# Reshaping a Nanobody Against a MarR-Family Regulator

The nanobody in this example covers a largely helical surface, with an adjoining loop, on a MarR-family DNA-binding transcriptional regulator from Terriglobus. The surface mixes hydrophobic patches, charged side chains and exposed backbone. Structures and binding effects alike are model predictions, so experiments might show something different.

Target sequence: MFCYCAQARRLARVLTARYDMALAPADLTAAQFETLSLLQAVGTSTGRVLAERLLLSKTTLSRNVKPLIDAGLISARQGDEDARQTLYVLATKGRQRLAKALPLWQAAHNASLEMLGASAAPSQHALQQMTQALR

Starting nanobody: EVQLVESGGGVVQPGGSLRLSCAASGFFMYLITMSWVRQAPGKGPEWVSSISDDLGITYYADSVKGRFTISRDNSKNTLYLQMNSLRPEDTALYYCARERLDDPNTFEKSSQGTLVTVSS

A model of the two together, with the target as the first chain:
Amino acid sequence: MFCYCAQARRLARVLTARYDMALAPADLTAAQFETLSLLQAVGTSTGRVLAERLLLSKTTLSRNVKPLIDAGLISARQGDEDARQTLYVLATKGRQRLAKALPLWQAAHNASLEMLGASAAPSQHALQQMTQALR
Amino acid sequence: EVQLVESGGGVVQPGGSLRLSCAASGFFMYLITMSWVRQAPGKGPEWVSSISDDLGITYYADSVKGRFTISRDNSKNTLYLQMNSLRPEDTALYYCARERLDDPNTFEKSSQGTLVTVSS
Repeated sequence: MFCYCAQARRLARVLTARYDMALAPADLTAAQFETLSLLQAVGTSTGRVLAERLLLSKTTLSRNVKPLIDAGLISARQGDEDARQTLYVLATKGRQRLAKALPLWQAAHNASLEMLGASAAPSQHALQQMTQALR
Repeated sequence: EVQLVESGGGVVQPGGSLRLSCAASGFFMYLITMSWVRQAPGKGPEWVSSISDDLGITYYADSVKGRFTISRDNSKNTLYLQMNSLRPEDTALYYCARERLDDPNTFEKSSQGTLVTVSS
């Protein structure tokens, strides 16, 4: 008997533990790294758009970004045209933290590729296909 | 700092092929839509092709469909454009562009680009 959900959750726990350990010297968890990396890539974003891209609820996103704002890695401001919208932007300290984290992430990524060997490319493709098909 | 560096351009004969590369630093490509844009001498920018974020869906301008293929290698953080059956009208400066949510209506050039010249 096979459950896609249970198996995916087990894989997520394994990968999260590996990347949390690798990123620890930069004082980032894997989840924090993902959020900061997305903001660096897209620039300023509303909370709604950021949550959609991260596949998170708005409530979960708010909870996840609060520590990043408190640490000065993300700043929040009201939108120019719609004051009800909160705009998030990566602060200078956040960009600096990402720069420190990048080689750590790269090392973990390369180690994962080595451990997966010939399975690396098919595994990445399968994960993309499942995410695309089931969204 | 976000940087995009293009390479692979050159001079080719009509019907020839080139493969362009765009190496990114300062962000992860898999998180966003990436695009190729070209600018012919004396003309404005023309969108060529895009590849979506984690979905990997590809899009092409009608003028290049069937001849160009966009791809990316997330492990190298590099975007590619395979250009086959090149025509003189493909002559242009080619550059890659990242999705910007703070300015979604512009494909502003943020790098030097790589020149493709198709001539006899």

Numbering runs sequentially along each chain rather than following an antibody scheme. Each mutant is made from, and compared with, the template: the best design so far.

## 1. F28N

Binder Phe28 rests against target Phe33, Ser37 and Trp105. With asparagine there, the mutant is predicted to bind worse and is set aside. No reliable pose emerges, but a small polar amide probably cannot replace a ring in this aromatic patch.

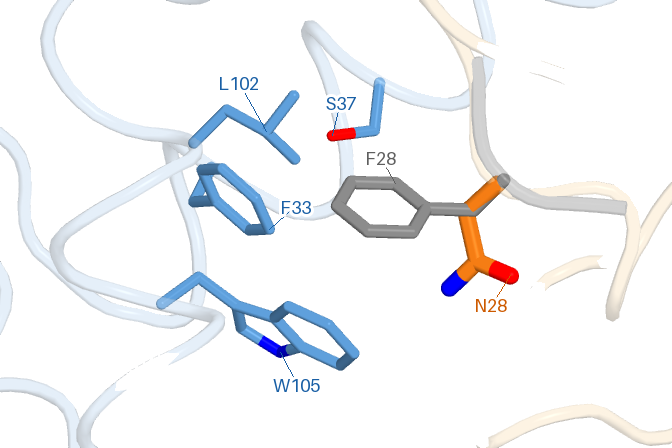
F28N laid onto the template's pose near target Phe33, Ser37 and Trp105, with the old side chain gray, the new one orange and target residues blue. These views use one predicted model apiece and draw its polar contacts as dashes; the discussion ignores those that don't recur across predictions.

## 2. I57R and R100H

Binder Ile57 has no stable target contact, and Arg100 only grazes target Ala41 and Val42. Predicted binding is about the same, so the template stays. Arg57 finds no partner, His100 brushes Val42, and binder Leu101 loses its backbone hydrogen bond to Val42. Neither substituted side chain appears to contribute much here.

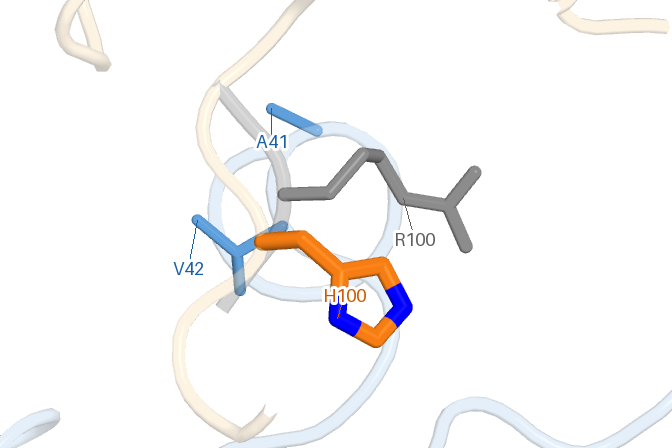
R100H beside target Ala41 and Val42.

## 3. R98N and R100I

Binder Arg98 hydrogen-bonds to the backbone of target Ala41, while Arg100 makes only glancing contact. This mutant is expected to be a weaker binder and is dropped. Its placement is uncertain. Asparagine may be too short to reach the Ala41 backbone, although the two substitutions cannot be separated.

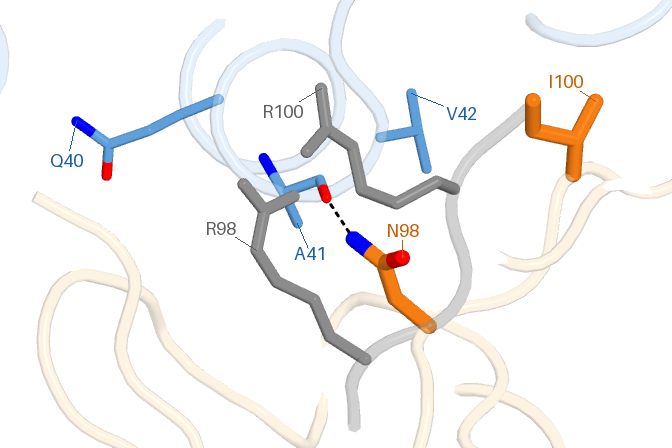
R98N and R100I near target Gln40, Ala41 and Val42.

## 4. L55F

Binder Leu55 lies against target Gln132. Phenylalanine leaves predicted binding essentially unchanged and is not adopted. The ring reaches target Thr131 and Arg135 as well as Gln132, but covering these polar residues apparently earns little.

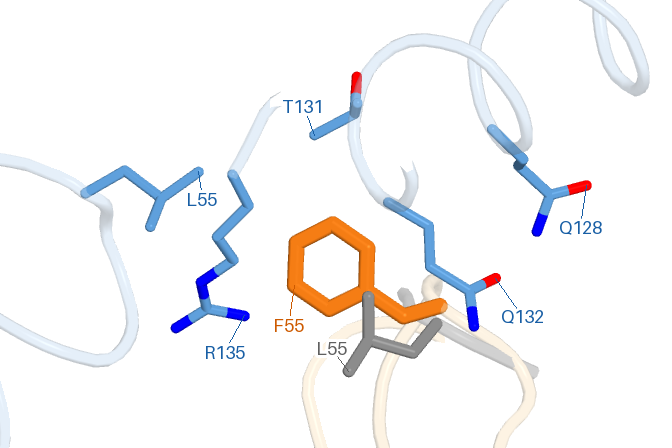
L55F near target Thr131, Gln132 and Arg135.

## 5. F27H and L31F

Binder Phe27 touches target Ala41, and binder Leu31 touches target Leu38. The double mutant is predicted to bind worse, and the template stands. With no dependable pose, the cause is open: histidine may be too polar, phenylalanine too bulky, or both.

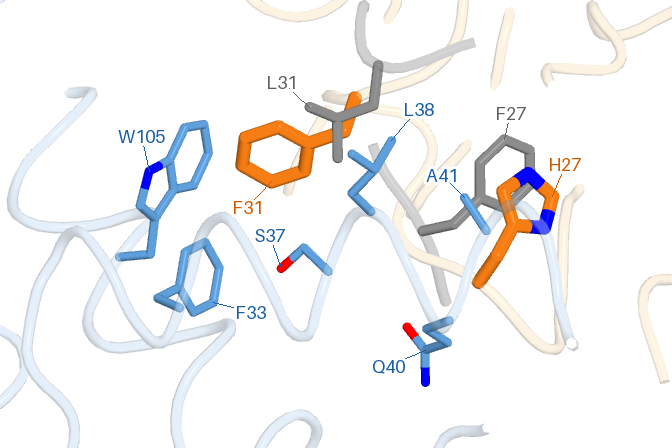
F27H and L31F near target Ser37, Leu38 and Ala41.

## 6. D53Y

Binder Asp53 scarcely reaches target Arg53. The tyrosine mutant is predicted to bind better and becomes the template. Tyr53 lies against Arg53 and hydrogen-bonds to target Glu52. Elsewhere, binder Phe28 gains contact with target Glu34, while binder Asp54 loses its salt bridge to target Arg135. Tyrosine probably suits this site by offering a ring to the arginine and a hydroxyl to the glutamate.

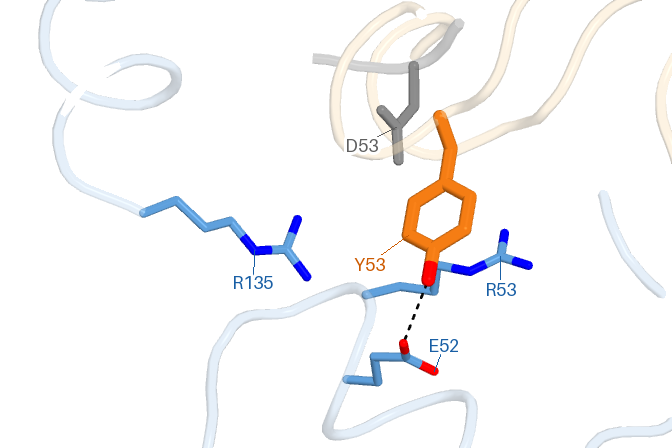
D53Y with target Glu52, Arg53 and Arg135.

## 7. L101F and D102Y

Binder Leu101 contacts target Val42 and shares a backbone hydrogen bond with it; binder Asp102 skims target Val42, Gly43 and Thr44. A stronger binder is expected, and both substitutions are carried forward.

Phe101 keeps the backbone bond and meets target Thr44, Ser45 and Val49, while Tyr102 covers target Thr44 and Leu87. The rings likely bury more surface around the target loop, though this mutant alone cannot divide the credit.

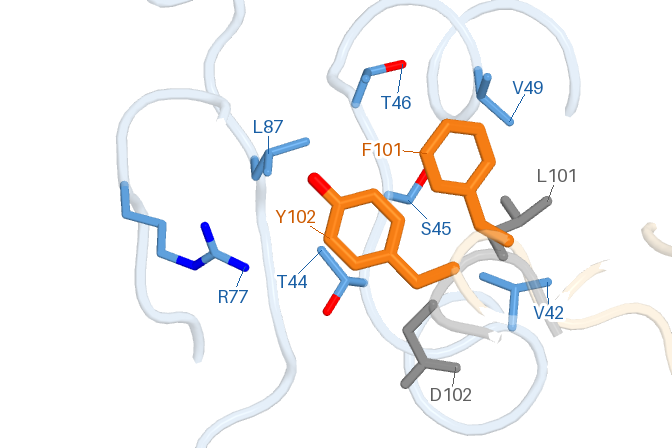
L101F and D102Y among target Val42, Thr44, Ser45, Val49 and Leu87.

## 8. L55G and D103R

Binder Leu55 now hydrogen-bonds through its backbone to target Gln132, and binder Asp103 has no steady partner. Together, the substitutions give a mutant that is predicted to bind better, making it the new template.

Gly55 keeps the backbone bond, and Arg103 forms salt bridges with target Asp80 and Glu81. Binder Tyr102 gains hydrogen bonds to Asp80 and the target's Thr44 backbone, and binder Arg100 gains one to the target's Ala41 backbone. Binder Tyr53 loses its bond to target Glu52. Placing a positive charge near two acids plausibly helps, but glycine may also contribute.

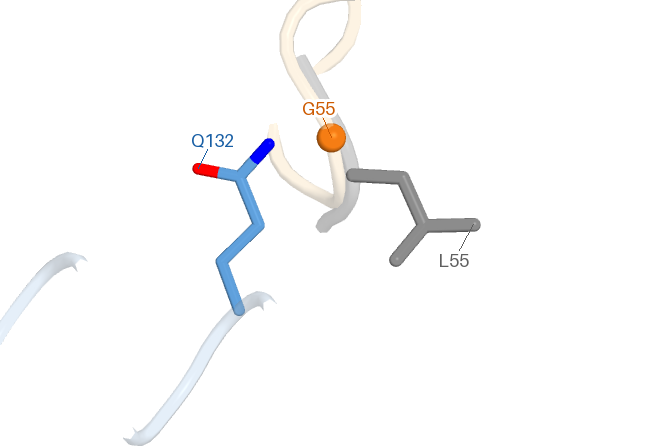
L55G beside target Gln132.

## 9. F101L

Binder Phe101 sits among target Val42, Ser45, Val49 and Arg53, its backbone bonded to Val42. Restoring leucine is expected to give a weaker binder, so phenylalanine stays.

Leu101 loses Ser45 and the backbone bond. Binder Ile32 gains contact with Val42, but binder Tyr30, Arg100 and Tyr102 each lose a hydrogen bond. The larger ring seems to fill this site and steady the surrounding interface.

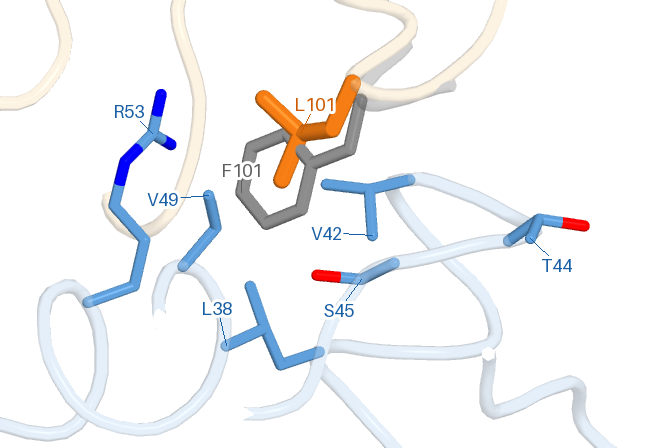
F101L among target Val42, Ser45, Val49 and Arg53.

## 10. E99D

Binder Glu99 forms a salt bridge with target Arg53. The aspartate mutant is predicted to bind worse and is not kept. Asp99 only grazes Arg53 and target Ala41 and Val42, although binder Asn74 gains a hydrogen bond to target Gln128. The charge is conserved, so the likely problem is reach: aspartate is one methylene shorter.

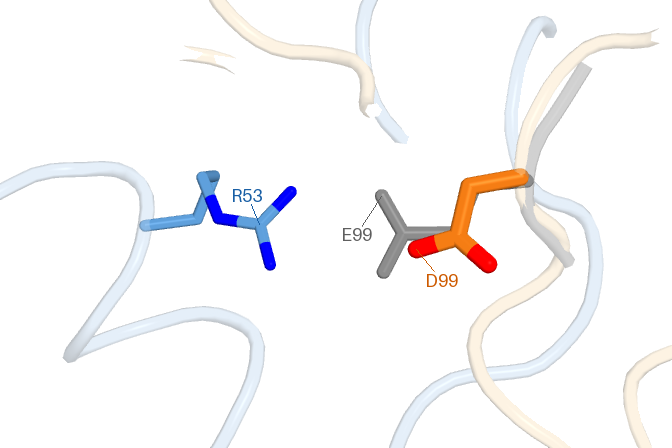
E99D beside target Arg53.

## 11. Y102L and R103Y

Binder Tyr102 covers target Thr44 and Leu87 and hydrogen-bonds to Thr44 and target Asp80; binder Arg103 pairs with target Asp80 and Glu81. Replacing both is expected to make a far weaker binder, and the template is retained.

Leu102 keeps only the packing against Thr44, and Tyr103 finds no lasting contact. The large loss probably reflects removing hydrogen bonds, packing and charge pairing at once.

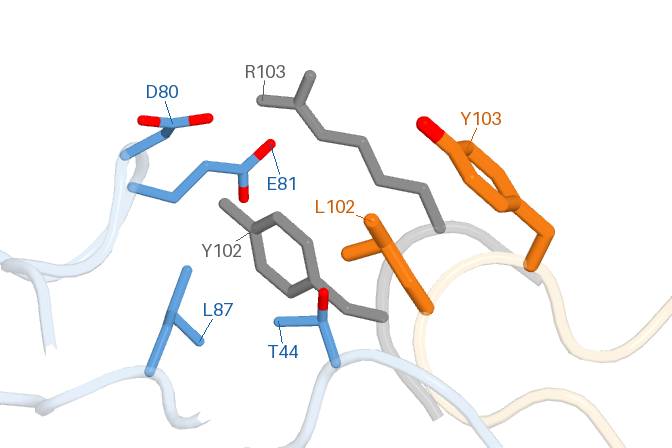
Y102L and R103Y near target Thr44, Asp80, Glu81 and Leu87.

## 12. Y102D

Here binder Tyr102, the partner of target Thr44, Asp80 and Leu87, changes alone. The mutant is predicted to bind worse and is discarded. Asp102 touches target Gly43 and Thr44 and bonds to the Thr44 backbone, but misses Leu87 and Asp80. Binder Arg103 also loses Asp80. Loss of the ring is a likely cause, perhaps compounded by repulsion between acids.

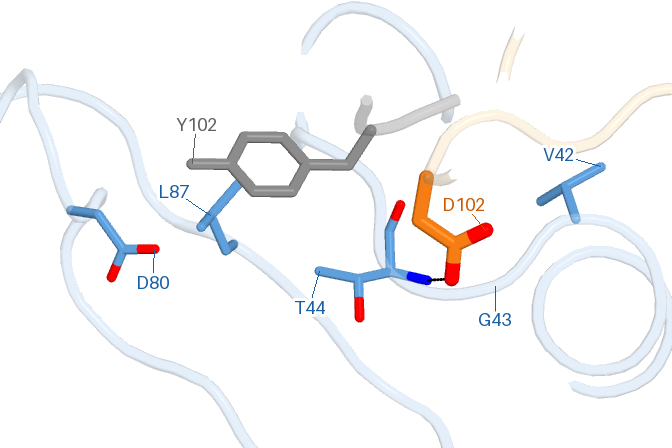
Y102D near target Gly43, Thr44, Asp80 and Leu87.

## 13. Y53G and F101L

Binder Tyr53 and Phe101 both lean on target Arg53, and Phe101 also engages target Val42, Ser45 and Val49. This mutant is predicted to bind far worse, so neither substitution is kept.

Gly53 makes no stable contact, and Leu101 loses both Arg53 and the backbone bond to Val42. Because F101L alone costs less on the same template, Tyr53 appears to make its own contribution.

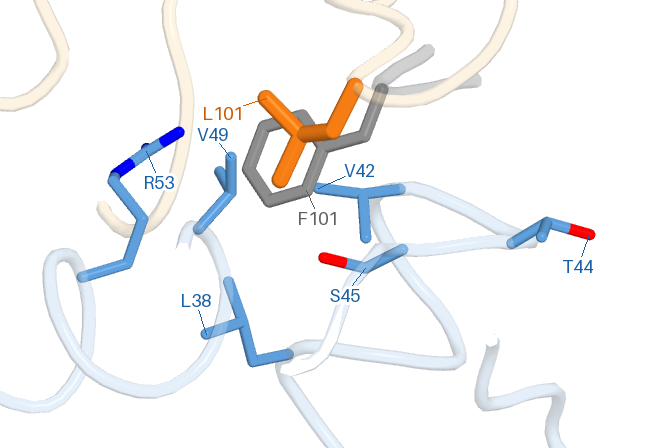
F101L with target Val42, Ser45, Val49 and Arg53.

## 14. Y102G

This substitution removes the side chain of binder Tyr102, which spans target Thr44, Asp80 and Leu87. A weaker binder is expected, and tyrosine remains. Gly102 hardly touches Thr44, while binder Phe101 loses target Arg53 and binder Arg103 loses Asp80. As with the other replacements here, the result suggests that tyrosine both contacts the target and supports its neighbors.

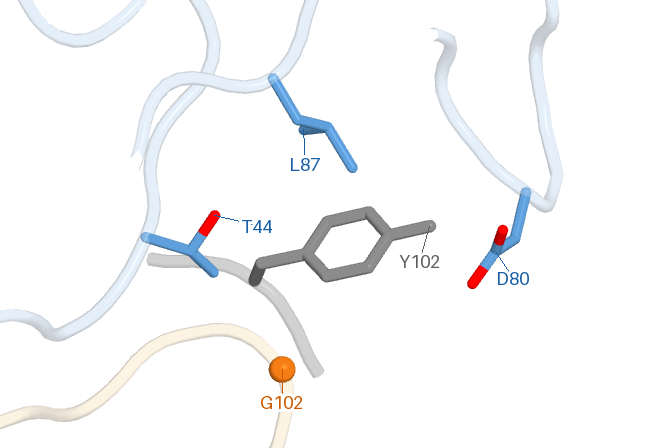
Y102G near target Thr44, Asp80 and Leu87.

## 15. G55H

Binder Gly55 hydrogen-bonds through its backbone to target Gln132. With histidine, the nanobody is predicted to bind worse, so glycine stays. His55 keeps that bond, adds one to the Gln132 backbone and touches target Arg135. Binder Tyr53 regains target Glu52, while binder Ile32 loses target Ala41. These contacts do not readily explain the decline.

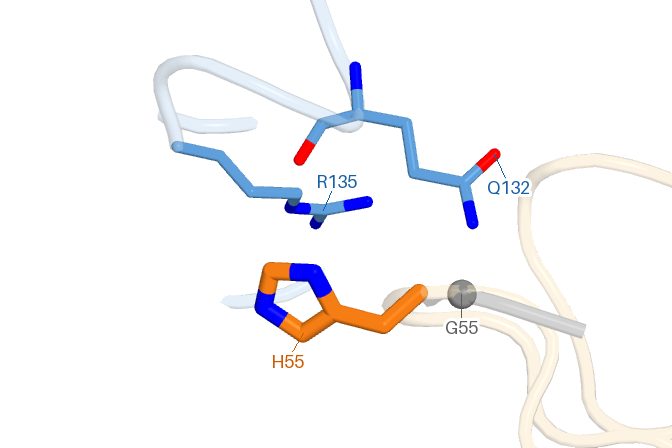
G55H beside target Gln132 and Arg135.

## 16. I57R and R100F

Binder Ile57 still lacks a steady partner, whereas binder Arg100 now touches target Val42 and hydrogen-bonds to the target backbone at Ala41 and Val42. The mutant is expected to be a stronger binder, and both substitutions are adopted.

Phe100 rests on Val42 without those bonds, and Arg57 makes no stable contact. Binder Asn74 gains a hydrogen bond to target Gln128, while binder Arg103 loses its bridge to target Asp80. Hydrophobic packing by Phe100 is a plausible reason, since I57R also appears in the neutral mutant 2. That template differs, however, so neither substitution is isolated.

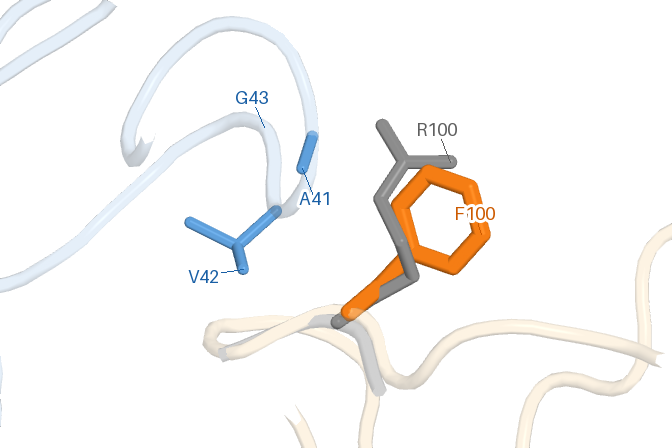
R100F beside target Ala41, Val42 and Gly43.

## What the target wants from a binder

Mutant 16 is the best design overall. It carries D53Y, L55G, I57R, R100F, L101F, D102Y and D103R, has a confidently modelled interface, and is predicted to bind far better than the starting nanobody.

Final sequence: EVQLVESGGGVVQPGGSLRLSCAASGFFMYLITMSWVRQAPGKGPEWVSSISYDGGRTYYADSVKGRFTISRDNSKNTLYLQMNSLRPEDTALYYCAREFFYRPNTFEKSSQGTLVTVSS

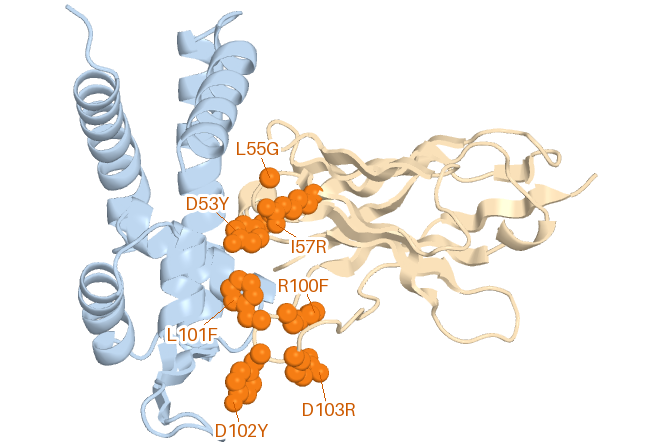
The final complex, with the target pale blue, the binder pale orange and side chains that differ from the start shown as orange spheres.

The predictions favor aromatic side chains at four binder positions: Phe28 against target Phe33 and Trp105, Tyr53 against target Arg53, Phe101 among target Val42, Val49 and Arg53, and Tyr102 across target Thr44, Asp80 and Leu87. The last two also pair their backbones with the target's. At binder position 99, they favor an acid long enough to reach Arg53.

Evidence from paired substitutions is less direct, but supports binder Phe27, Leu31, Arg98 and Phe100 along the target stretch from Leu38 to Val42. It also supports binder Arg103, although its bridge to target Asp80 does not persist.

The predictions disfavor shrinking the four aromatic anchors, shortening binder Glu99 or placing an acid at binder position 102. At binder position 55 they favor glycine over histidine, and extra contacts there bring no predicted gain.